The target is prefoldin subunit 5 from Thalassiosirophycidae.

Target sequence: MSSSSTADNNAINIDTMSLDQLNHVQQQQQSRLEQLTAQYHQLRAVSARLSTAKSAIGNTNTGIFKGGNSEGREIMIPLTESLYAPGKIVDPNKILVELGAGFFVEKSAKDAVKVLERKGKVVDANSENVLAAAEASSRNVEAIRGAMQGKMLEIQARQQGMAYKQQQEGGQ

Starting minibinder sequence: SKKIVIERIRRELEPDAGEVSPNTNQAFELLLKLLRENIGKLTEEEIDEIFETFLIEVELNQLLGIDDGWEETVESIIAN

Modelled complex:
Amino acid sequence: MSSSSTADNNAINIDTMSLDQLNHVQQQQQSRLEQLTAQYHQLRAVSARLSTAKSAIGNTNTGIFKGGNSEGREIMIPLTESLYAPGKIVDPNKILVELGAGFFVEKSAKDAVKVLERKGKVVDANSENVLAAAEASSRNVEAIRGAMQGKMLEIQARQQGMAYKQQQEGGQ
Amino acid sequence: SKKIVIERIRRELEPDAGEVSPNTNQAFELLLKLLRENIGKLTEEEIDEIFETFLIEVELNQLLGIDDGWEETVESIIAN
Repeated sequence: MSSSSTADNNAINIDTMSLDQLNHVQQQQQSRLEQLTAQYHQLRAVSARLSTAKSAIGNTNTGIFKGGNSEGREIMIPLTESLYAPGKIVDPNKILVELGAGFFVEKSAKDAVKVLERKGKVVDANSENVLAAAEASSRNVEAIRGAMQGKMLEIQARQQGMAYKQQQEGGQ
Repeated sequence: SKKIVIERIRRELEPDAGEVSPNTNQAFELLLKLLRENIGKLTEEEIDEIFETFLIEVELNQLLGIDDGWEETVESIIAN
């Protein structure tokens, strides 16, 4: 959805829309806001996972290379949350990194960190775009709510005016 | 060897029905065209990085349900 064109044109269309039409559009925008918010949280979770993966590779002080070369190092492999099996590192510089779309690439530890950093940058840039879209959708919801309140007050004012006229005409 | 691993996994990625999003195929062909046009300006490492970044963007667009803006995305990847 083009936010600037939609926002500008919707402001004009909002002024001419009925209360029922405004409520429908508000429901659509609220649903979009909820979807964008969920997408944002998904991207933040991916970003956190990438940071954890980089830490797992680490350097000579942390991660897979703590204490230098980790070839043959015994580790516990989680089969489930409740079940672990012992394993060992065969070659710490043959790391399979998920790029995306089902593609994996084998990298050295240094190059794997570079891939994870690139993926992190792409994820973070996309999360900022999603956040901006969510903020725009939030502003649209507030604008529609304001237009609905104004239309409700207009309808009430017309009804009160009609009731007042009826009382004056009916009095003897 | 990177090419071999990437090629094998990509073939397994293609849907069992052989269906891939038309926009994703168009983006891949655009990426290949732009890489060929810039082959003398790019190192092998830069070419690998561009291709890897494209695959990352494909994954994110699939996760988010986005199927447009690919031309701008591909051009941005190559410019960086």

All structures and binding effects described here are computed predictions, not measurements.

Q: What does mutating the binder's aspartate 16 to arginine and isoleucine 56 to phenylalanine do to its affinity for the target?

A: It raises predicted affinity greatly. Asp16, in a loop, has no lasting partner, whereas Arg16 hydrogen-bonds to the backbone of target Ala101 and Gly102 and lies against Phe103. On binder helix 3, Phe56 keeps isoleucine's contacts with target Lys119 and Val122 and trades Leu99 for Val46 and Val123. The larger ring plausibly fills this hydrophobic patch better, but the pose also shifts, and neither mutation can take sole credit. Both enter the baseline.

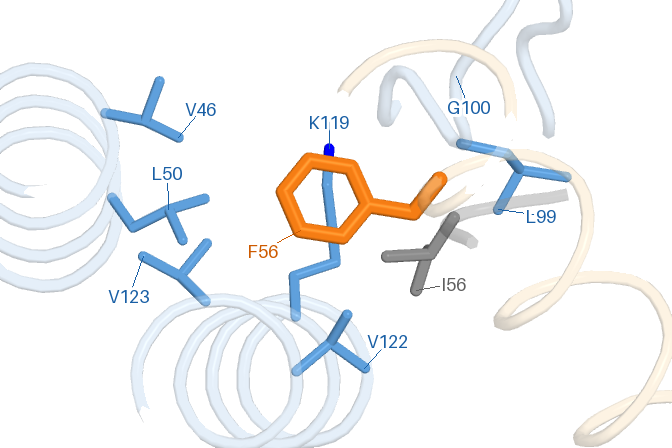
Isoleucine 56 to phenylalanine near target Val46, Lys119, Val122 and Val123, with the old side chain gray, the new one orange and target residues blue. Each close-up shows one of several predicted models, with close polar atoms joined by dashes; the text counts only contacts that most of the models share.

Q: Does the variant with leucine 13 to lysine and isoleucine 66 to leucine hold on to the target more tightly?

A: Seemingly not; its predicted grip loosens sharply. Position 13, on helix 1, only grazes target Phe103 with either side chain, while loop position 66 loses a faint touch on target Gln39. Binder Glu57 also loses its hydrogen bond to target Asn126. These small changes do not fully explain so large a drop.

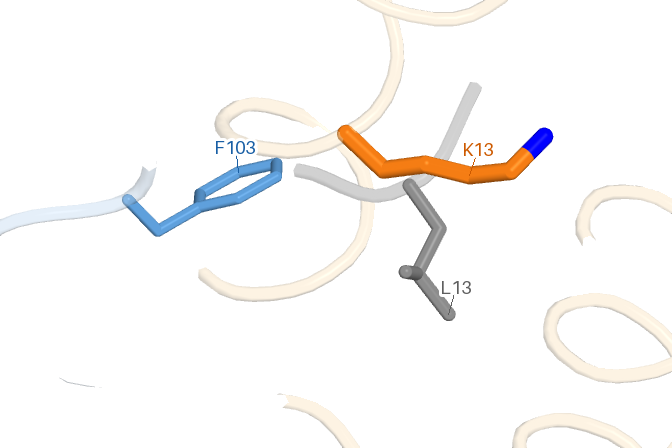
Leucine 13 to lysine beside target Phe103.

Q: How would you characterise the impact of glutamate 57 to glutamine on the bound state?

A: The modelled bound state is destabilised. Gln57, on helix 3, still hydrogen-bonds to target Asn126 but no longer rests on Val122. Elsewhere, binder Val20 reaches target Val130, while Arg16 and Leu64 lose target Phe103 and Gln42, respectively. Preserving the hydrogen bond is apparently not enough, and glutamate stays.

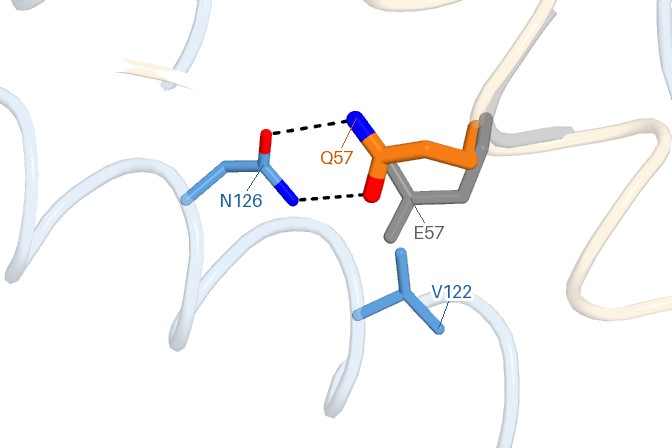
Glutamate 57 to glutamine with target Val122 and Asn126.

Q: In the computational model, do glutamate 52 to tryptophan and leucine 64 to serine tighten or loosen the complex?

A: They loosen the modelled complex. Both sit on helix 3. Trp52 keeps target Leu99 and adds Ala101 and Phe103, but gives up glutamate's salt bridges to Lys107 and Arg118. As the pose shifts, Ser64 hydrogen-bonds to target Asn126, leaving the Gln39, Gln42 and Leu43 surface that leucine covers. Either loss could matter, and neither mutation is kept.

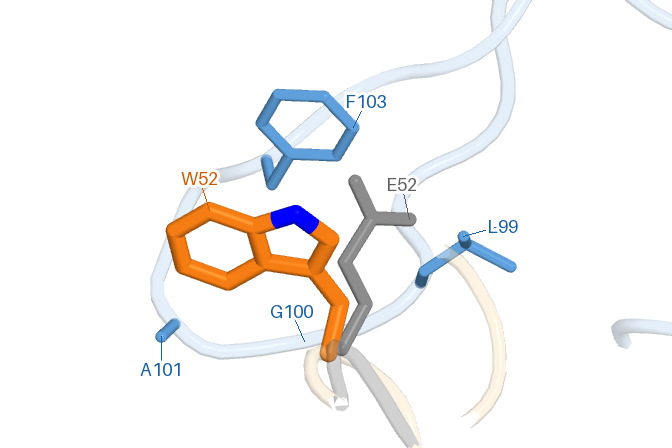
Glutamate 52 to tryptophan near target Leu99, Ala101 and Phe103, with the old binder laid onto the new pose.

Q: Is it true that phenylalanine 56 to leucine would leave binding unaffected?

A: No, predicted binding would drop. Leucine still meets target Lys119, Val122 and Val123 but falls short of Val46, and binder Glu57 slips off target Val122. This single mutation suggests that position 56 needs reach as well as hydrophobicity, so the baseline keeps its ring.

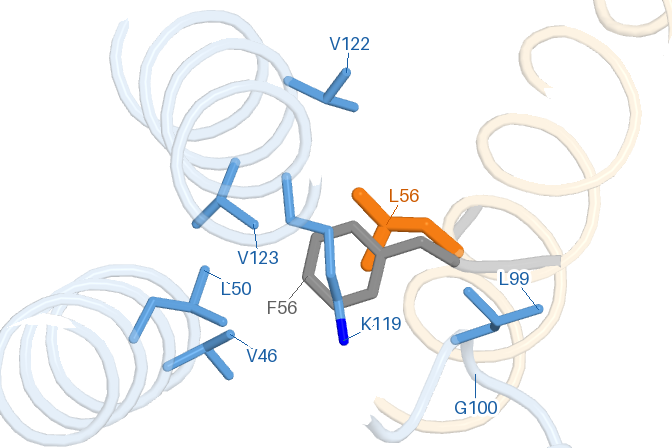
Phenylalanine 56 to leucine among target Val46, Lys119, Val122 and Val123.

Q: Are valine 20 to phenylalanine and glutamate 49 to glutamine likely to make the binder stickier?

A: Yes, it is predicted to be stickier. Loop residue Val20 makes no consistent contact, but Phe20 settles against target Ala101 and Phe103. On helix 3, Gln49 stays against target Arg118, though without glutamate's salt bridge. The added aromatic packing is a plausible cause, but the mutations are not tested separately. Both join the baseline.

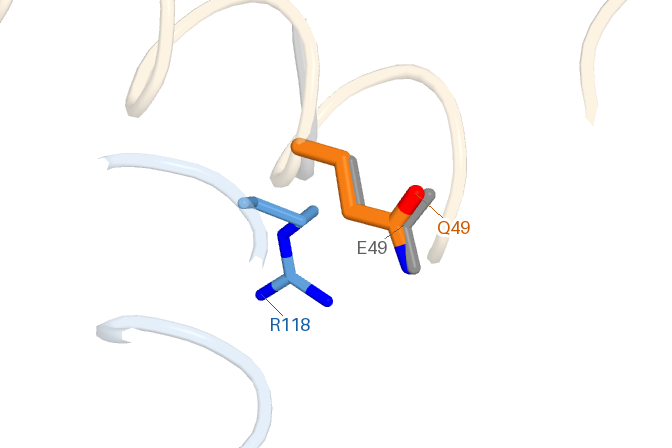
Glutamate 49 to glutamine beside target Arg118.

Q: What do glutamate 59 to tryptophan and leucine 60 to histidine do to affinity?

A: They lower predicted affinity greatly. Trp59 leaves behind glutamate's like-charged neighbour, target Glu98, and gains Lys119, Val122 and Val123, but loses the hydrogen bond to the Ala101 backbone. Next along helix 3, His60 exchanges leucine's contacts with target Leu43, Val46 and Val123 for a hydrogen bond to Asn126. The binder repositions, and its Phe56 loses target Val46. The new contacts seem a poor substitute for the original fit.

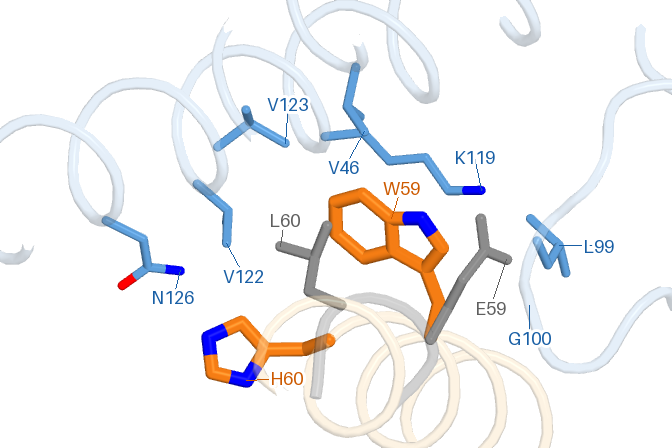
Glutamate 59 to tryptophan and leucine 60 to histidine near target Val46, Gly100, Val123 and Asn126.

Q: Does the leucine 13 to phenylalanine variant hold on to the target more tightly?

A: Seemingly yes; its predicted grip tightens. Leucine only brushes target Phe103, whereas phenylalanine sits against it. The larger ring probably closes a gap, joining binder Arg16, Phe20 and Leu55 around the same aromatic side chain. Phe13 becomes part of the baseline.

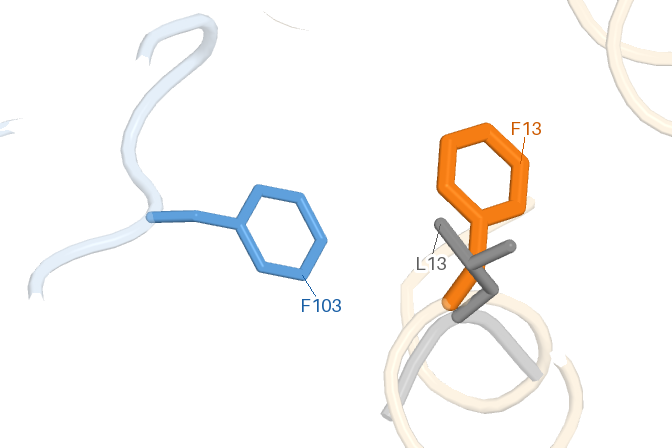
Leucine 13 to phenylalanine beside target Phe103.

Q: How do leucine 55 to serine and leucine 60 to phenylalanine affect the bound state?

A: The computed bound state is destabilised. On helix 3, the small, polar Ser55 retains target Leu99 but loses Gly100 and Phe103. Phe60 keeps target Val123 but swaps Leu43 and Val46 for Lys119 and Val122, while binder Phe56 loses target Val46 and Val123. A gap at 55, crowding between the rings, or both could be responsible. The leucines stay.

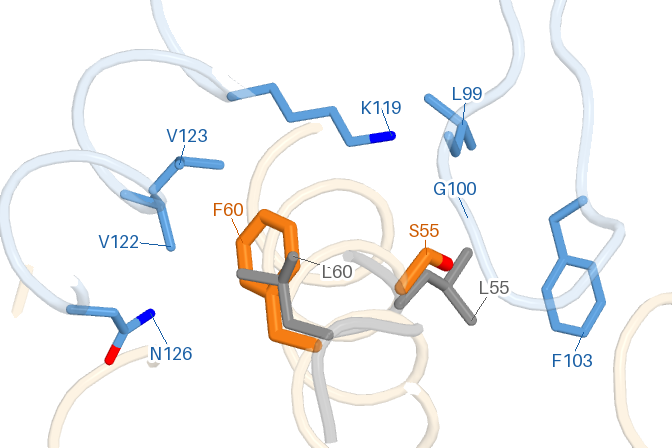
Leucine 60 to phenylalanine and leucine 55 to serine near target Leu99, Phe103, Lys119 and Val122.

Q: Does isoleucine 4 to glutamate tighten or loosen the modelled complex?

A: Neither; the modelled complex is about as stable as before. This helix 1 position has no persistent contact with the target in either form, which probably explains why it accepts a charge. The baseline keeps Ile4.

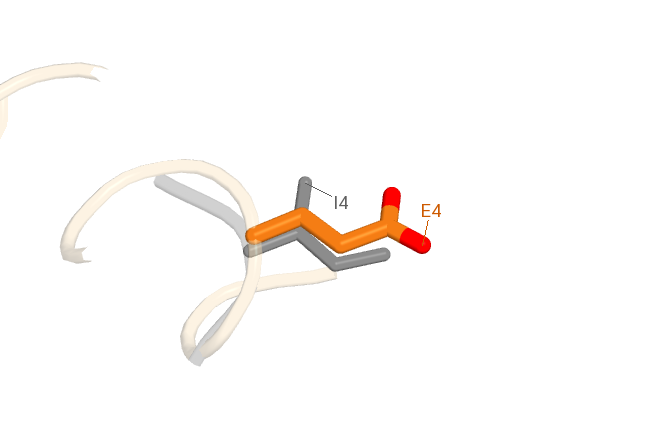
Isoleucine 4 to glutamate, with no target residue close enough to draw.

Q: Would phenylalanine 56 to aspartate and leucine 64 to glutamine leave binding unaffected?

A: No, predicted binding would fall steeply. Asp56 forms a salt bridge with target Lys119 but abandons the ring's packing against Val46, Val122 and Val123. Gln64 keeps target Gln39 and hydrogen-bonds to Asn126, losing Gln42 and Leu43. Binder Glu52 and Glu59 gain salt bridges too, while Glu57 loses its contacts. Extra charge pairs apparently cannot replace the hydrophobic fit.

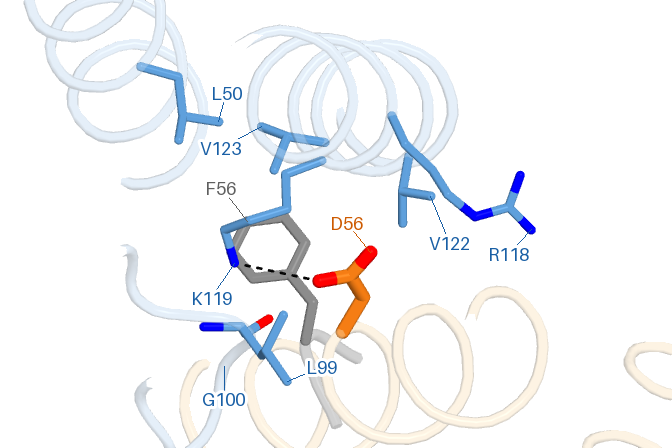
Phenylalanine 56 to aspartate near target Lys119, Val122 and Val123.

Q: Is glutamate 52 to tyrosine likely to make the binder stickier?

A: No, predicted binding is about the same. Tyrosine keeps target Leu99 and leans on Lys107, giving up Val115 and the Arg118 salt bridge. Binder Thr53 picks up a hydrogen bond to target Arg118, so gains and losses may cancel. Glu52 stays, although its charge appears dispensable.

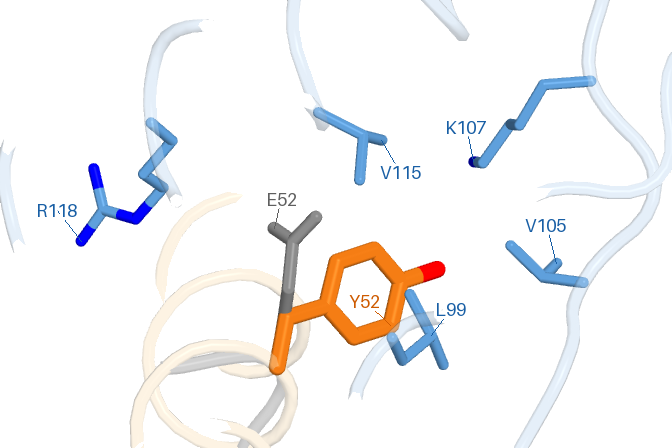
Glutamate 52 to tyrosine among target Leu99, Lys107, Val115 and Arg118.

Q: What does lysine 3 to glutamate do to affinity?

A: Nothing meaningful; predicted affinity holds steady. Neither side chain engages the target from this spot near the start of helix 1, so the charge reversal seems to have little to disturb. It is not carried forward.

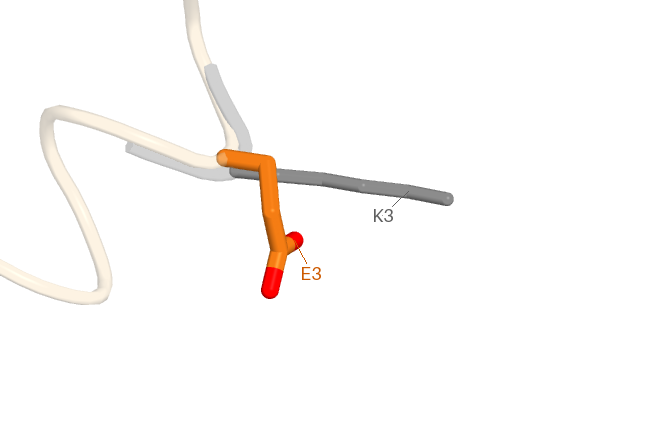
Lysine 3 to glutamate, with no target residue near enough to show.

Q: Does the variant with glutamate 52 to aspartate and glutamate 57 to isoleucine hold on more tightly?

A: Seemingly not; its computed grip is much looser. The shorter Asp52 retains target Leu99 and the Arg118 salt bridge but loses Val115. Ile57 gives up both target Val122 and the Asn126 hydrogen bond, and binder Leu64 loses target Leu43. Since position 52 tolerates tyrosine while 57 suffers even with glutamine, Ile57 is the likelier cause, though this pair cannot prove it.

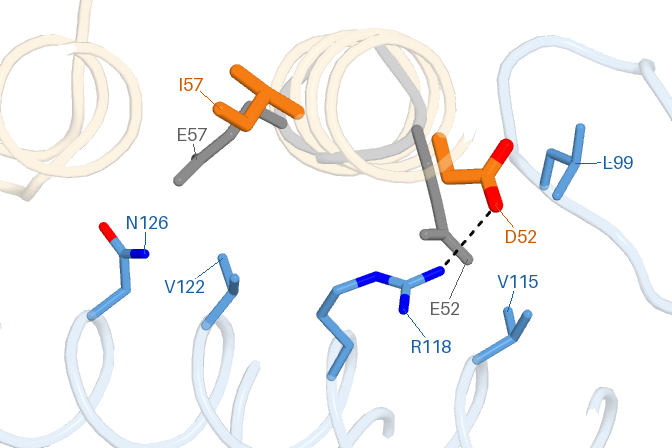
Glutamate 52 to aspartate and glutamate 57 to isoleucine with target Leu99, Val115, Arg118, Val122 and Asn126.

Q: How would you characterise the impact of threonine 53 to valine on the bound state?

A: Its predicted stability is essentially unaltered. Replacing a hydroxyl with a methyl on helix 3 turns a glancing touch on target Val122 into fuller contact, perhaps too small a gain to matter. The baseline keeps Thr53.

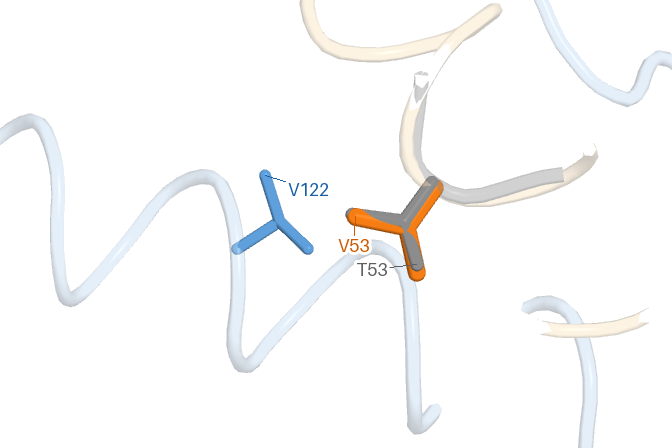
Threonine 53 to valine beside target Val122.

The best design overall carries leucine 13 to phenylalanine, aspartate 16 to arginine, valine 20 to phenylalanine, glutamate 49 to glutamine and isoleucine 56 to phenylalanine. It is predicted to bind far better than the start, with a confidently modelled interface.

Final sequence: SKKIVIERIRREFEPRAGEFSPNTNQAFELLLKLLRENIGKLTEEEIDQIFETFLFEVELNQLLGIDDGWEETVESIIAN

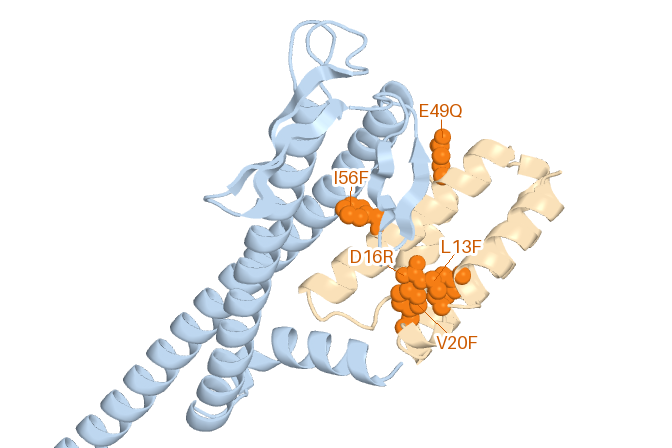
The whole final complex, with the target pale blue, the binder pale orange and side chains that differ from the start as orange spheres.

Against this target, the predictions favor hydrophobic coverage of two neighbouring surfaces. On the target's helices, they favor a large ring at binder position 56, reaching target Val46, Val122 and Val123, and leucines at 60 and 64 around target Leu43. Around the target's Ala101 loop and Phe103, they favor binder Phe13, Phe20 and Leu55, with Arg16 bonding to the target backbone. Single mutations support Phe13 and Phe56; the other preferences rest on paired changes.

Among the binder's polar residues, the favored design keeps Glu57 against target Val122 and Asn126, and Glu59 bonded to the target's Ala101 backbone. Salt bridges from binder positions 49 and 52 look optional, and positions 3, 4 and 53 tolerate the substitutions tried. The predictions argue against shrinking Phe56, replacing Glu57, adding bulk at 59 and 60, or trading the hydrophobic face of helix 3 for polar side chains, even when these make new hydrogen bonds or salt bridges.